Scientist: The target is an antitoxin VbhA domain-containing protein from Corynebacterium.

Target sequence: MTIDFSSIKGLEQWVSVFPEQFEPLSQPQRRLLANALANGAHEGWEPTEAEVQLLADQVAGSRPQLTMDELMVLY

Starting minibinder: SNREKIIARFFMVLANYFKIGIDKLKKVSDKDKAAIFKLLKKMALTRKEKKRKKVIVKLVDLLEKVRDETKNEDDRKALSNMINFHKEVLAQ

This is the structural model for those sequences.
Amino acid sequence: MTIDFSSIKGLEQWVSVFPEQFEPLSQPQRRLLANALANGAHEGWEPTEAEVQLLADQVAGSRPQLTMDELMVLY
Amino acid sequence: SNREKIIARFFMVLANYFKIGIDKLKKVSDKDKAAIFKLLKKMALTRKEKKRKKVIVKLVDLLEKVRDETKNEDDRKALSNMINFHKEVLAQ
């Protein structure tokens, strides 16, 4: 099933697509993540669950500094 | 090509990862944040490698300037980490 990410409108719709990544976040944190996803989706980005998890971890502050190796694992 | 799509994807994720980091800075002005956001977006959207590296050089220069003017220790550390990461990207 292919999702048209560019058509997603607002936080609630983003939460419905990636419920596991949004669930542990506070409301302000959810807005930060949704804003970043919308920013990329407007430019044609089709985020994967793993990519969304990376951004969610950045939002939450729950991981150490990103390394090149960690980012390269996604590709 | 498939490789060009993967590289574009890499830089899109990188740009949004660091956009979140910039949004979390405590004592950096909205003007400086907006300038950094503009360069992050340009990095993600620039397809030609040589032109993209020039954008990343400008991004590093701006991040260094903002860090040098910023006194908050947590913000300075976050900016230094971003600078170092993008210098690694340039070395690729």

The structures and binding effects here may be plausible, but all are computed, not measured.

How does changing the binder's lysine 24 to leucine compare with the starting design in affinity?

Colleague: It is predicted to fall far short, with no reliable bound structure. Lys24 hydrogen-bonds to the backbone of the target's Gln58 and Val59, which a leucine side chain cannot do.

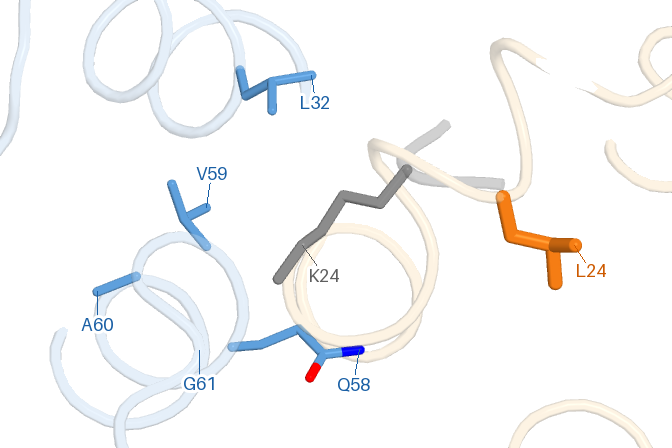
Lysine 24 to leucine, overlaid on the earlier pose near Gln58 and Val59, with old side chain gray, new orange and target residues blue. These views use one predicted model apiece and draw its polar contacts as dashes; a bond that most other predictions lack is treated as absent in the text.

Scientist: Is binding enhanced by leucine 45 to phenylalanine, phenylalanine 85 to arginine and valine 89 to isoleucine together?

Colleague: No, predicted binding is greatly diminished, and the placement is uncertain. Originally, Leu45 rests on the target's Glu43, Val89 on its Met68, and Phe85 on its Leu66, Thr67, Met68 and Leu71. Arginine may suit that greasy patch poorly, but the changes cannot be separated.

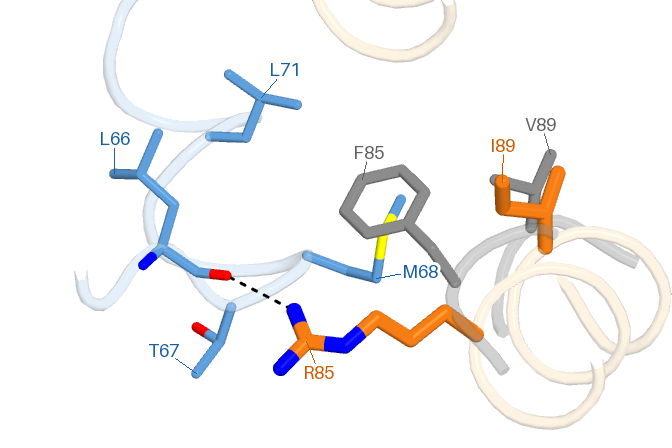
Phenylalanine 85 to arginine and valine 89 to isoleucine, beside target Leu66, Thr67, Met68 and Leu71.

Scientist: Is binding worse or better with phenylalanine 85 to glutamate?

Colleague: Worse, in the prediction. Glutamate hydrogen-bonds to the target's Leu66 backbone but leaves its Thr67, Met68 and Leu71, while binder Asn81 loses its hydrogen bond to target Gln65. The new bond apparently cannot repay the lost packing.

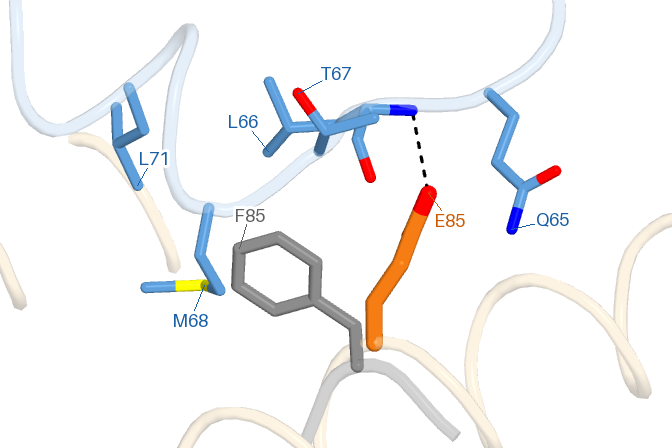
Phenylalanine 85 to glutamate, with target Gln65, Leu66, Met68 and Leu71.

Scientist: What consequence do isoleucine 20 to alanine, phenylalanine 85 to tryptophan and glutamate 88 to isoleucine have?

Colleague: Computed binding becomes much weaker, with no dependable arrangement. Ile20 normally sits against the target's Ala36, Leu55, Gln58 and Val59, where alanine could leave a gap. Tryptophan might also crowd the surface around target Met68, which both Phe85 and Glu88 touch.

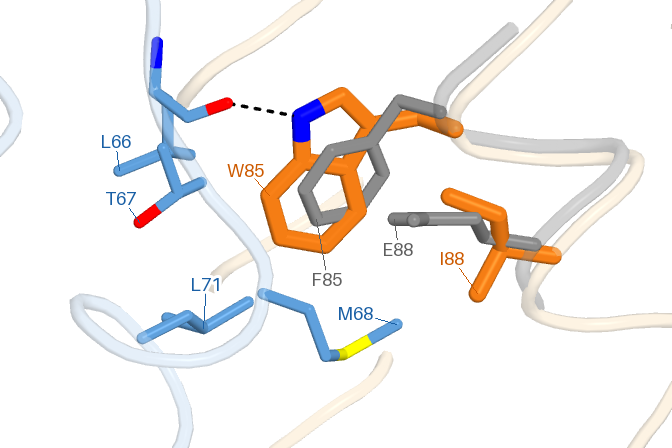
Phenylalanine 85 to tryptophan and glutamate 88 to isoleucine, near target Leu66, Met68 and Leu71.

Scientist: How does the phenylalanine 10 to methionine variant compare?

Colleague: Its predicted affinity closely matches the start, which remains the working design. Methionine, in the first helix, gives up the target's Met68 but keeps its Leu71, Met72 and Tyr75. A flexible nonpolar chain seems to serve as well as a ring.

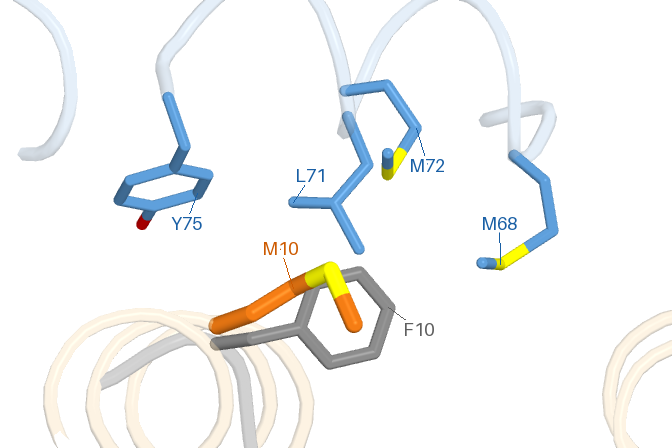
Phenylalanine 10 to methionine, among target Met68, Leu71, Met72 and Tyr75.

Scientist: Is binding enhanced by combining phenylalanine 10 to methionine, valine 13 to leucine and asparagine 81 to glutamine?

Colleague: Yes, it is predicted to be, and this becomes the working design. Leu13 keeps valine's contacts with the target's Trp45, Glu51 and Tyr75, and reaches its Leu54 and Leu55 too. Gln81 lies against target Gln65 without asparagine's hydrogen bond, and binder Tyr17 gains a bond to the target's Leu66 backbone. Methionine alone made little difference, so leucine's longer reach is a plausible but unproven cause.

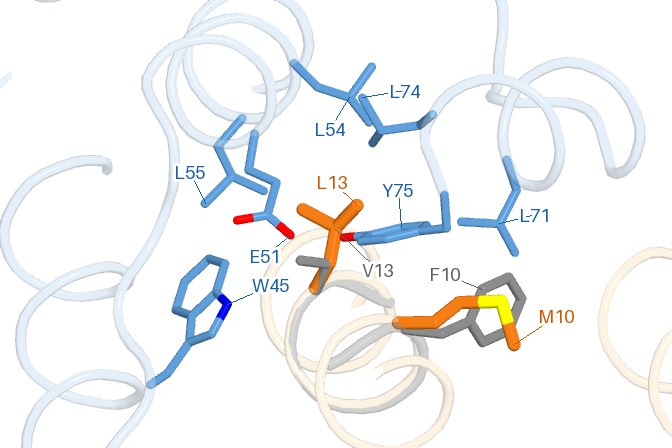
Valine 13 to leucine and phenylalanine 10 to methionine, with target Trp45, Leu54, Leu55, Leu71 and Tyr75.

Scientist: Is binding worse or better with glutamate 88 to glutamine?

Colleague: Neither; the prediction hardly moves. Both side chains lean on the target's Met68, so the charge appears unimportant. The working design keeps glutamate.

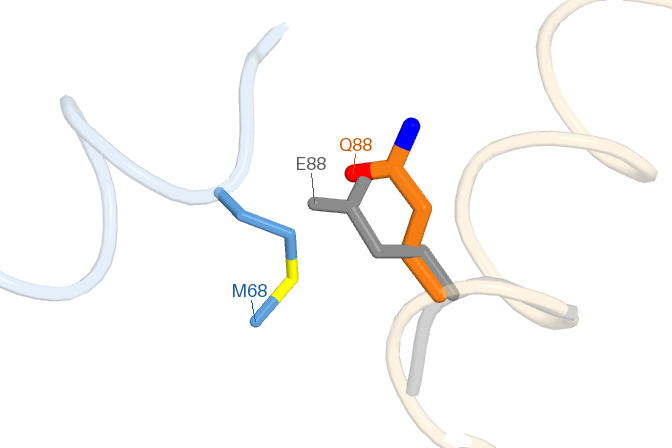
Glutamate 88 to glutamine, beside target Met68.

Scientist: What consequence does asparagine 16 to leucine have?

Colleague: Predicted binding becomes stronger, and the working design takes this change. Asparagine sat against the target's Ala36, Trp45 and Leu55; leucine keeps those and adds Gly40. Binder Lys19 also gains a hydrogen bond to target Asn35. This largely nonpolar pocket probably prefers a hydrocarbon to an amide, which must shed water to enter.

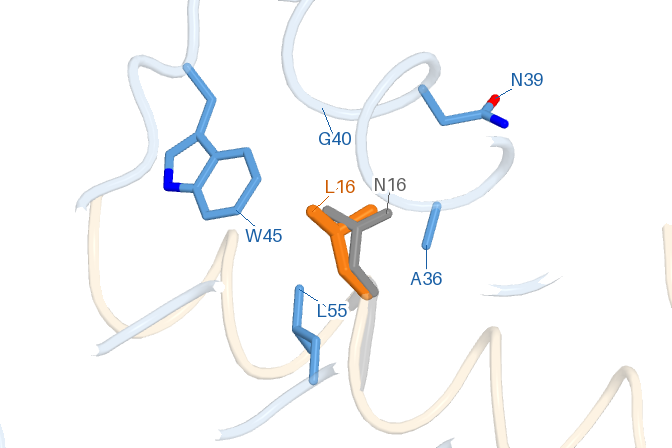
Asparagine 16 to leucine, with target Ala36, Gly40, Trp45 and Leu55.

Scientist: How does returning glutamine 81 to asparagine compare with the working design?

Colleague: The computed affinities are close, and glutamine stays. By now Gln81 packs against the target's Gln65 and makes a backbone hydrogen bond to it, whereas asparagine only grazes it. That contact seems dispensable, which further points to Leu13 for the earlier gain.

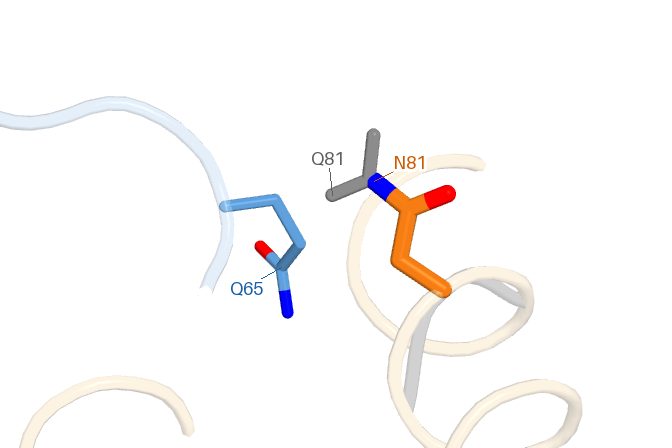
Glutamine 81 to asparagine, beside target Gln65.

Scientist: Is binding enhanced by aspartate 23 to serine, lysine 24 to leucine and phenylalanine 85 to valine?

Colleague: No, it is predicted to diminish. Ser23 nearly loses the target's Leu32; Leu24 touches it but cannot bond to the target's Gln58 and Val59 backbone. Val85 merely brushes the target's Leu66, losing its Thr67 and Met68. Any of these losses could contribute.

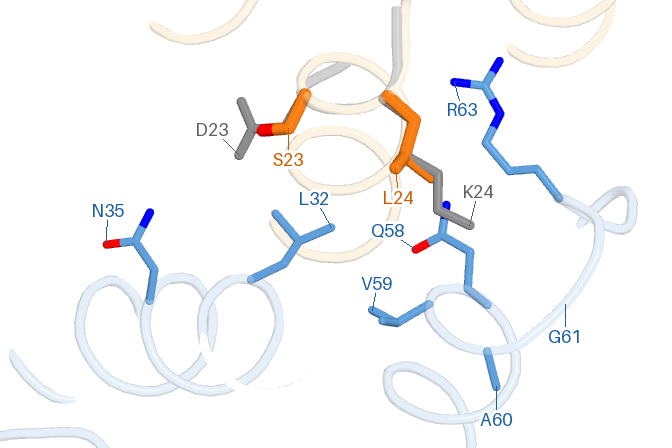
Lysine 24 to leucine and aspartate 23 to serine, near target Leu32, Gln58 and Val59.

Scientist: Is binding worse or better with leucine 16 to lysine?

Colleague: Far worse by prediction, with no trustworthy complex. Lysine would bring a charge into the pocket formed by the target's Ala36, Gly40, Trp45 and Leu55. That fits the inference that this site prefers nonpolar side chains.

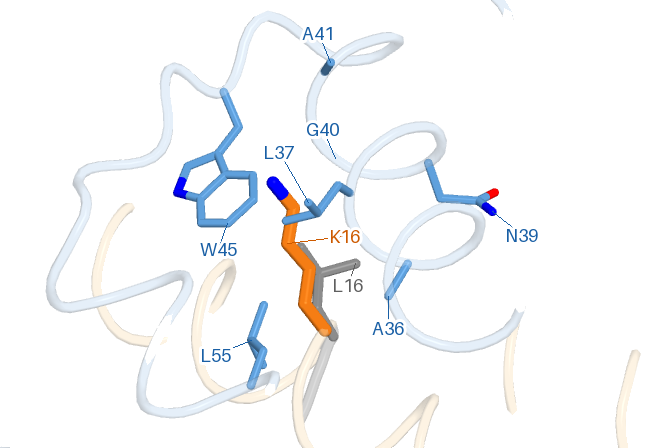
Leucine 16 to lysine, overlaid on the earlier pose among target Ala36, Gly40, Trp45 and Leu55.

Scientist: What consequence does isoleucine 20 to leucine have?

Colleague: Essentially none is predicted, so isoleucine stays. Leucine keeps the target's Ala36, Leu55 and Val59, trading its Gln58 for its Leu32 and Leu33. Either shape seems to cover this hydrophobic surface adequately.

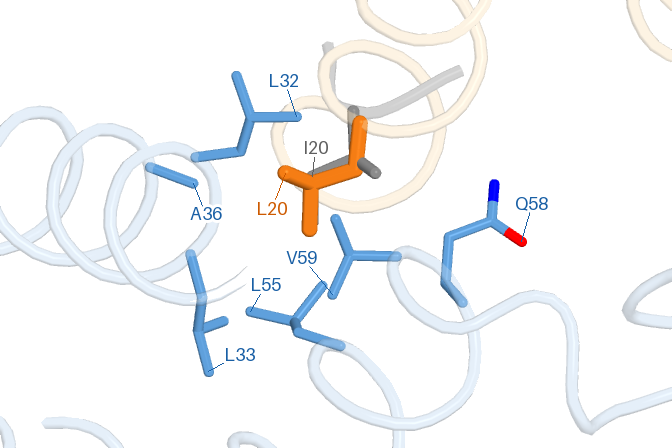
Isoleucine 20 to leucine, with target Leu32, Leu33, Ala36, Leu55, Gln58 and Val59.

Scientist: How does glutamine 92 to isoleucine compare?

Colleague: It roughly equals the working design in modelled affinity and is not kept. Gln92, at the binder's tip, rests on the target's Met68, which isoleucine scarcely reaches. This peripheral contact seems to matter little.

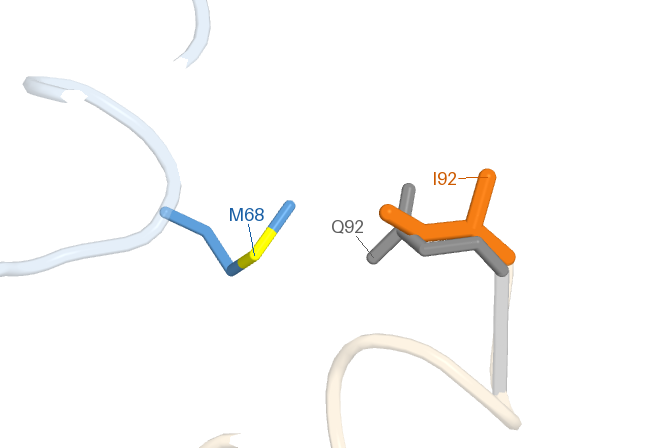
Glutamine 92 to isoleucine, beside target Met68.

Scientist: Is binding enhanced by methionine 10 to lysine, leucine 13 to glutamine and glutamine 81 to leucine?

Colleague: No, the prediction drops sharply. Lys10 loses the target's Leu71 and Met72 and only skims its Tyr75. Gln13 bonds to the target's Glu51 backbone but leaves its Leu55 and Tyr75. Leu81 reaches target Leu71 while losing the bond to target Gln65. Polar groups on a hydrophobic face are the likely problem, though no change is isolated.

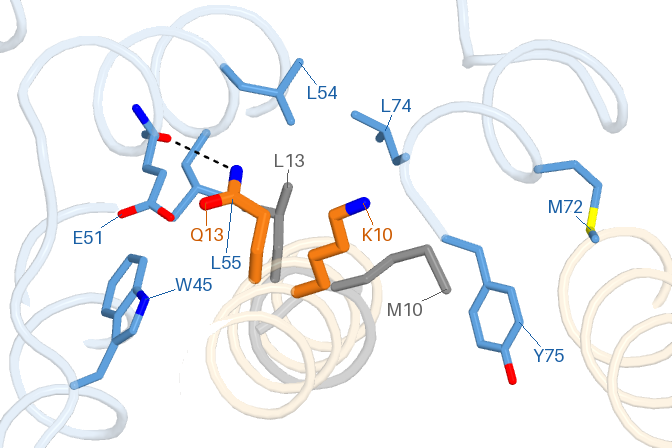
Leucine 13 to glutamine and methionine 10 to lysine, with target Glu51, Leu55, Met72 and Tyr75.

Scientist: Is binding worse or better with leucine 14 to tyrosine, leucine 16 to isoleucine and leucine 45 to proline?

Colleague: Much worse, as modelled. Tyr14 still meets the target's Leu71 and Ile16 keeps the same pocket, while Pro45 loses target Glu43. Binder Tyr17 and Lys19 lose hydrogen bonds to target Gln58 and Asn35, respectively. Proline could disturb the second helix, but the contacts don't clearly explain so large a drop.

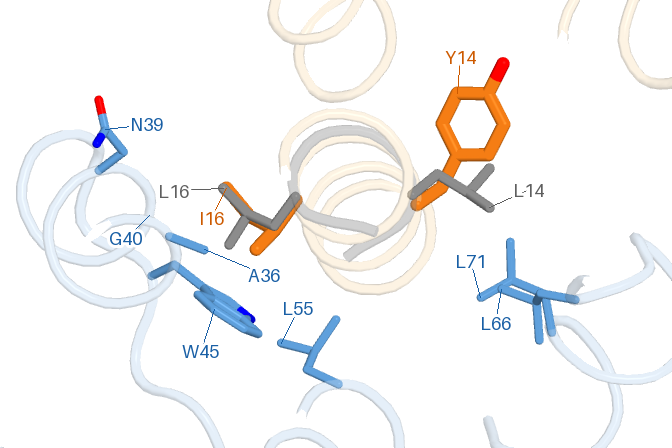
Leucine 16 to isoleucine and leucine 14 to tyrosine, near target Ala36, Trp45, Leu55 and Leu71.

Scientist: What consequence does lysine 24 to aspartate have?

Colleague: Binding is expected to weaken. Aspartate makes no lasting contact, giving up the target's Leu32 and the bonds to its Gln58 and Val59 backbone. Like leucine, it cannot donate hydrogen bonds to the carbonyls at the end of that target helix, which probably explains the preference for lysine.

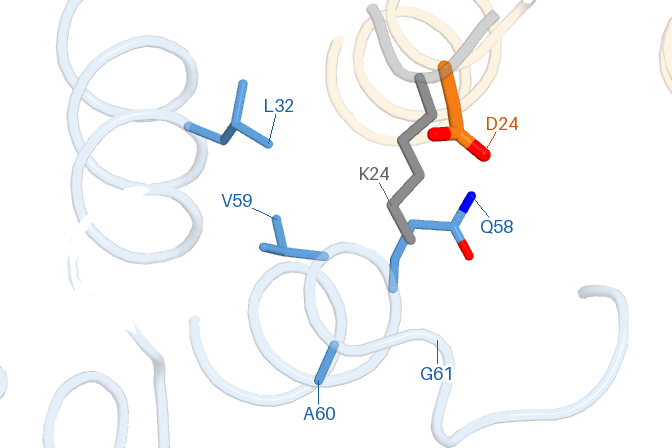
Lysine 24 to aspartate, with target Leu32, Gln58 and Val59.

Scientist: How does glycine 21 to phenylalanine compare?

Colleague: Predicted affinity is about level, and glycine stays. Both residues only brush the target's Gln58, so the ring apparently finds nothing to fill.

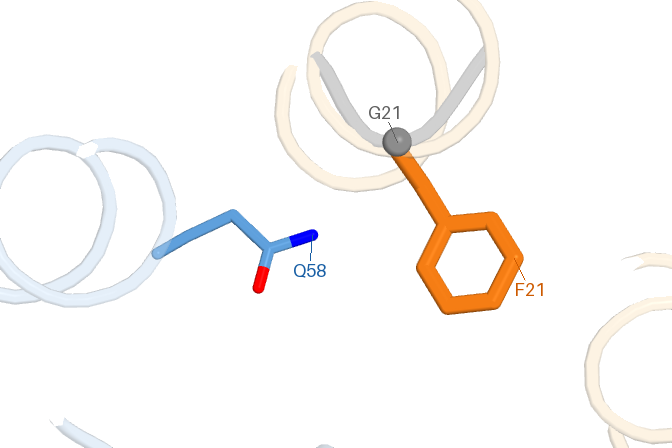
Glycine 21 to phenylalanine, beside target Gln58.

Scientist: Is binding enhanced by arginine 9 to leucine, leucine 45 to alanine and phenylalanine 85 to leucine?

Colleague: No, computed binding falls steeply, and no convincing complex emerges. Leucine cannot make Arg9's salt bridge to the target's Glu51 or its hydrogen bond to the target's Glu46 backbone. The other changes shrink side chains resting on target Glu43 and Met68, so the blame may be shared.

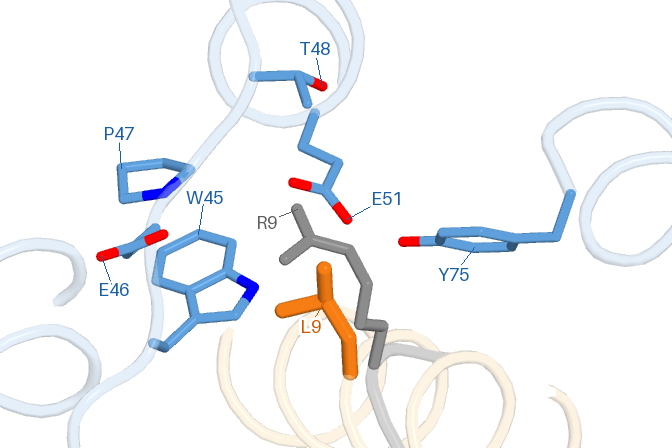
Arginine 9 to leucine, overlaid on the earlier pose near target Glu46 and Glu51.

Scientist: Which design comes out best overall?

Colleague: The one carrying phenylalanine 10 to methionine, valine 13 to leucine, asparagine 16 to leucine and asparagine 81 to glutamine. It is predicted to bind far better than the start, with a confidently modelled interface.

Final sequence: SNREKIIARMFMLLALYFKIGIDKLKKVSDKDKAAIFKLLKKMALTRKEKKRKKVIVKLVDLLEKVRDETKNEDDRKALSQMINFHKEVLAQ

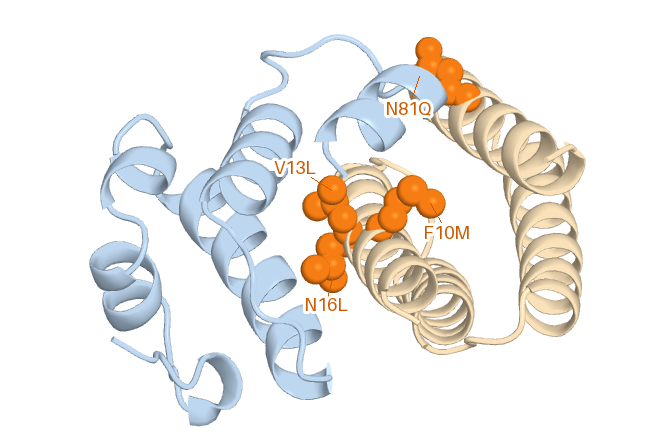
The final complex, with target pale blue, binder pale orange and side chains differing from the start as orange spheres.

Scientist: What does this target want from a binder?

Colleague: The predictions favor a hydrophobic face on the first helix: leucine at 16 and probably 13, against the target's Trp45 and Leu55 region, methionine or phenylalanine at 10, and isoleucine or leucine at 20. Around it, they favor Lys24 bonding to the target's backbone, and the fourth helix's Phe85 covering target Leu66 to Met68. Arg9 and Tyr17 supply bonds to target Glu51 and Gln58, respectively, though neither is tested alone.

Binder positions 21, 81, 88 and 92 tolerate the single changes tried. The predictions argue against putting charge at 16 or 85, removing the hydrogen-bond donor at 24, or trading nonpolar packing for an isolated hydrogen bond.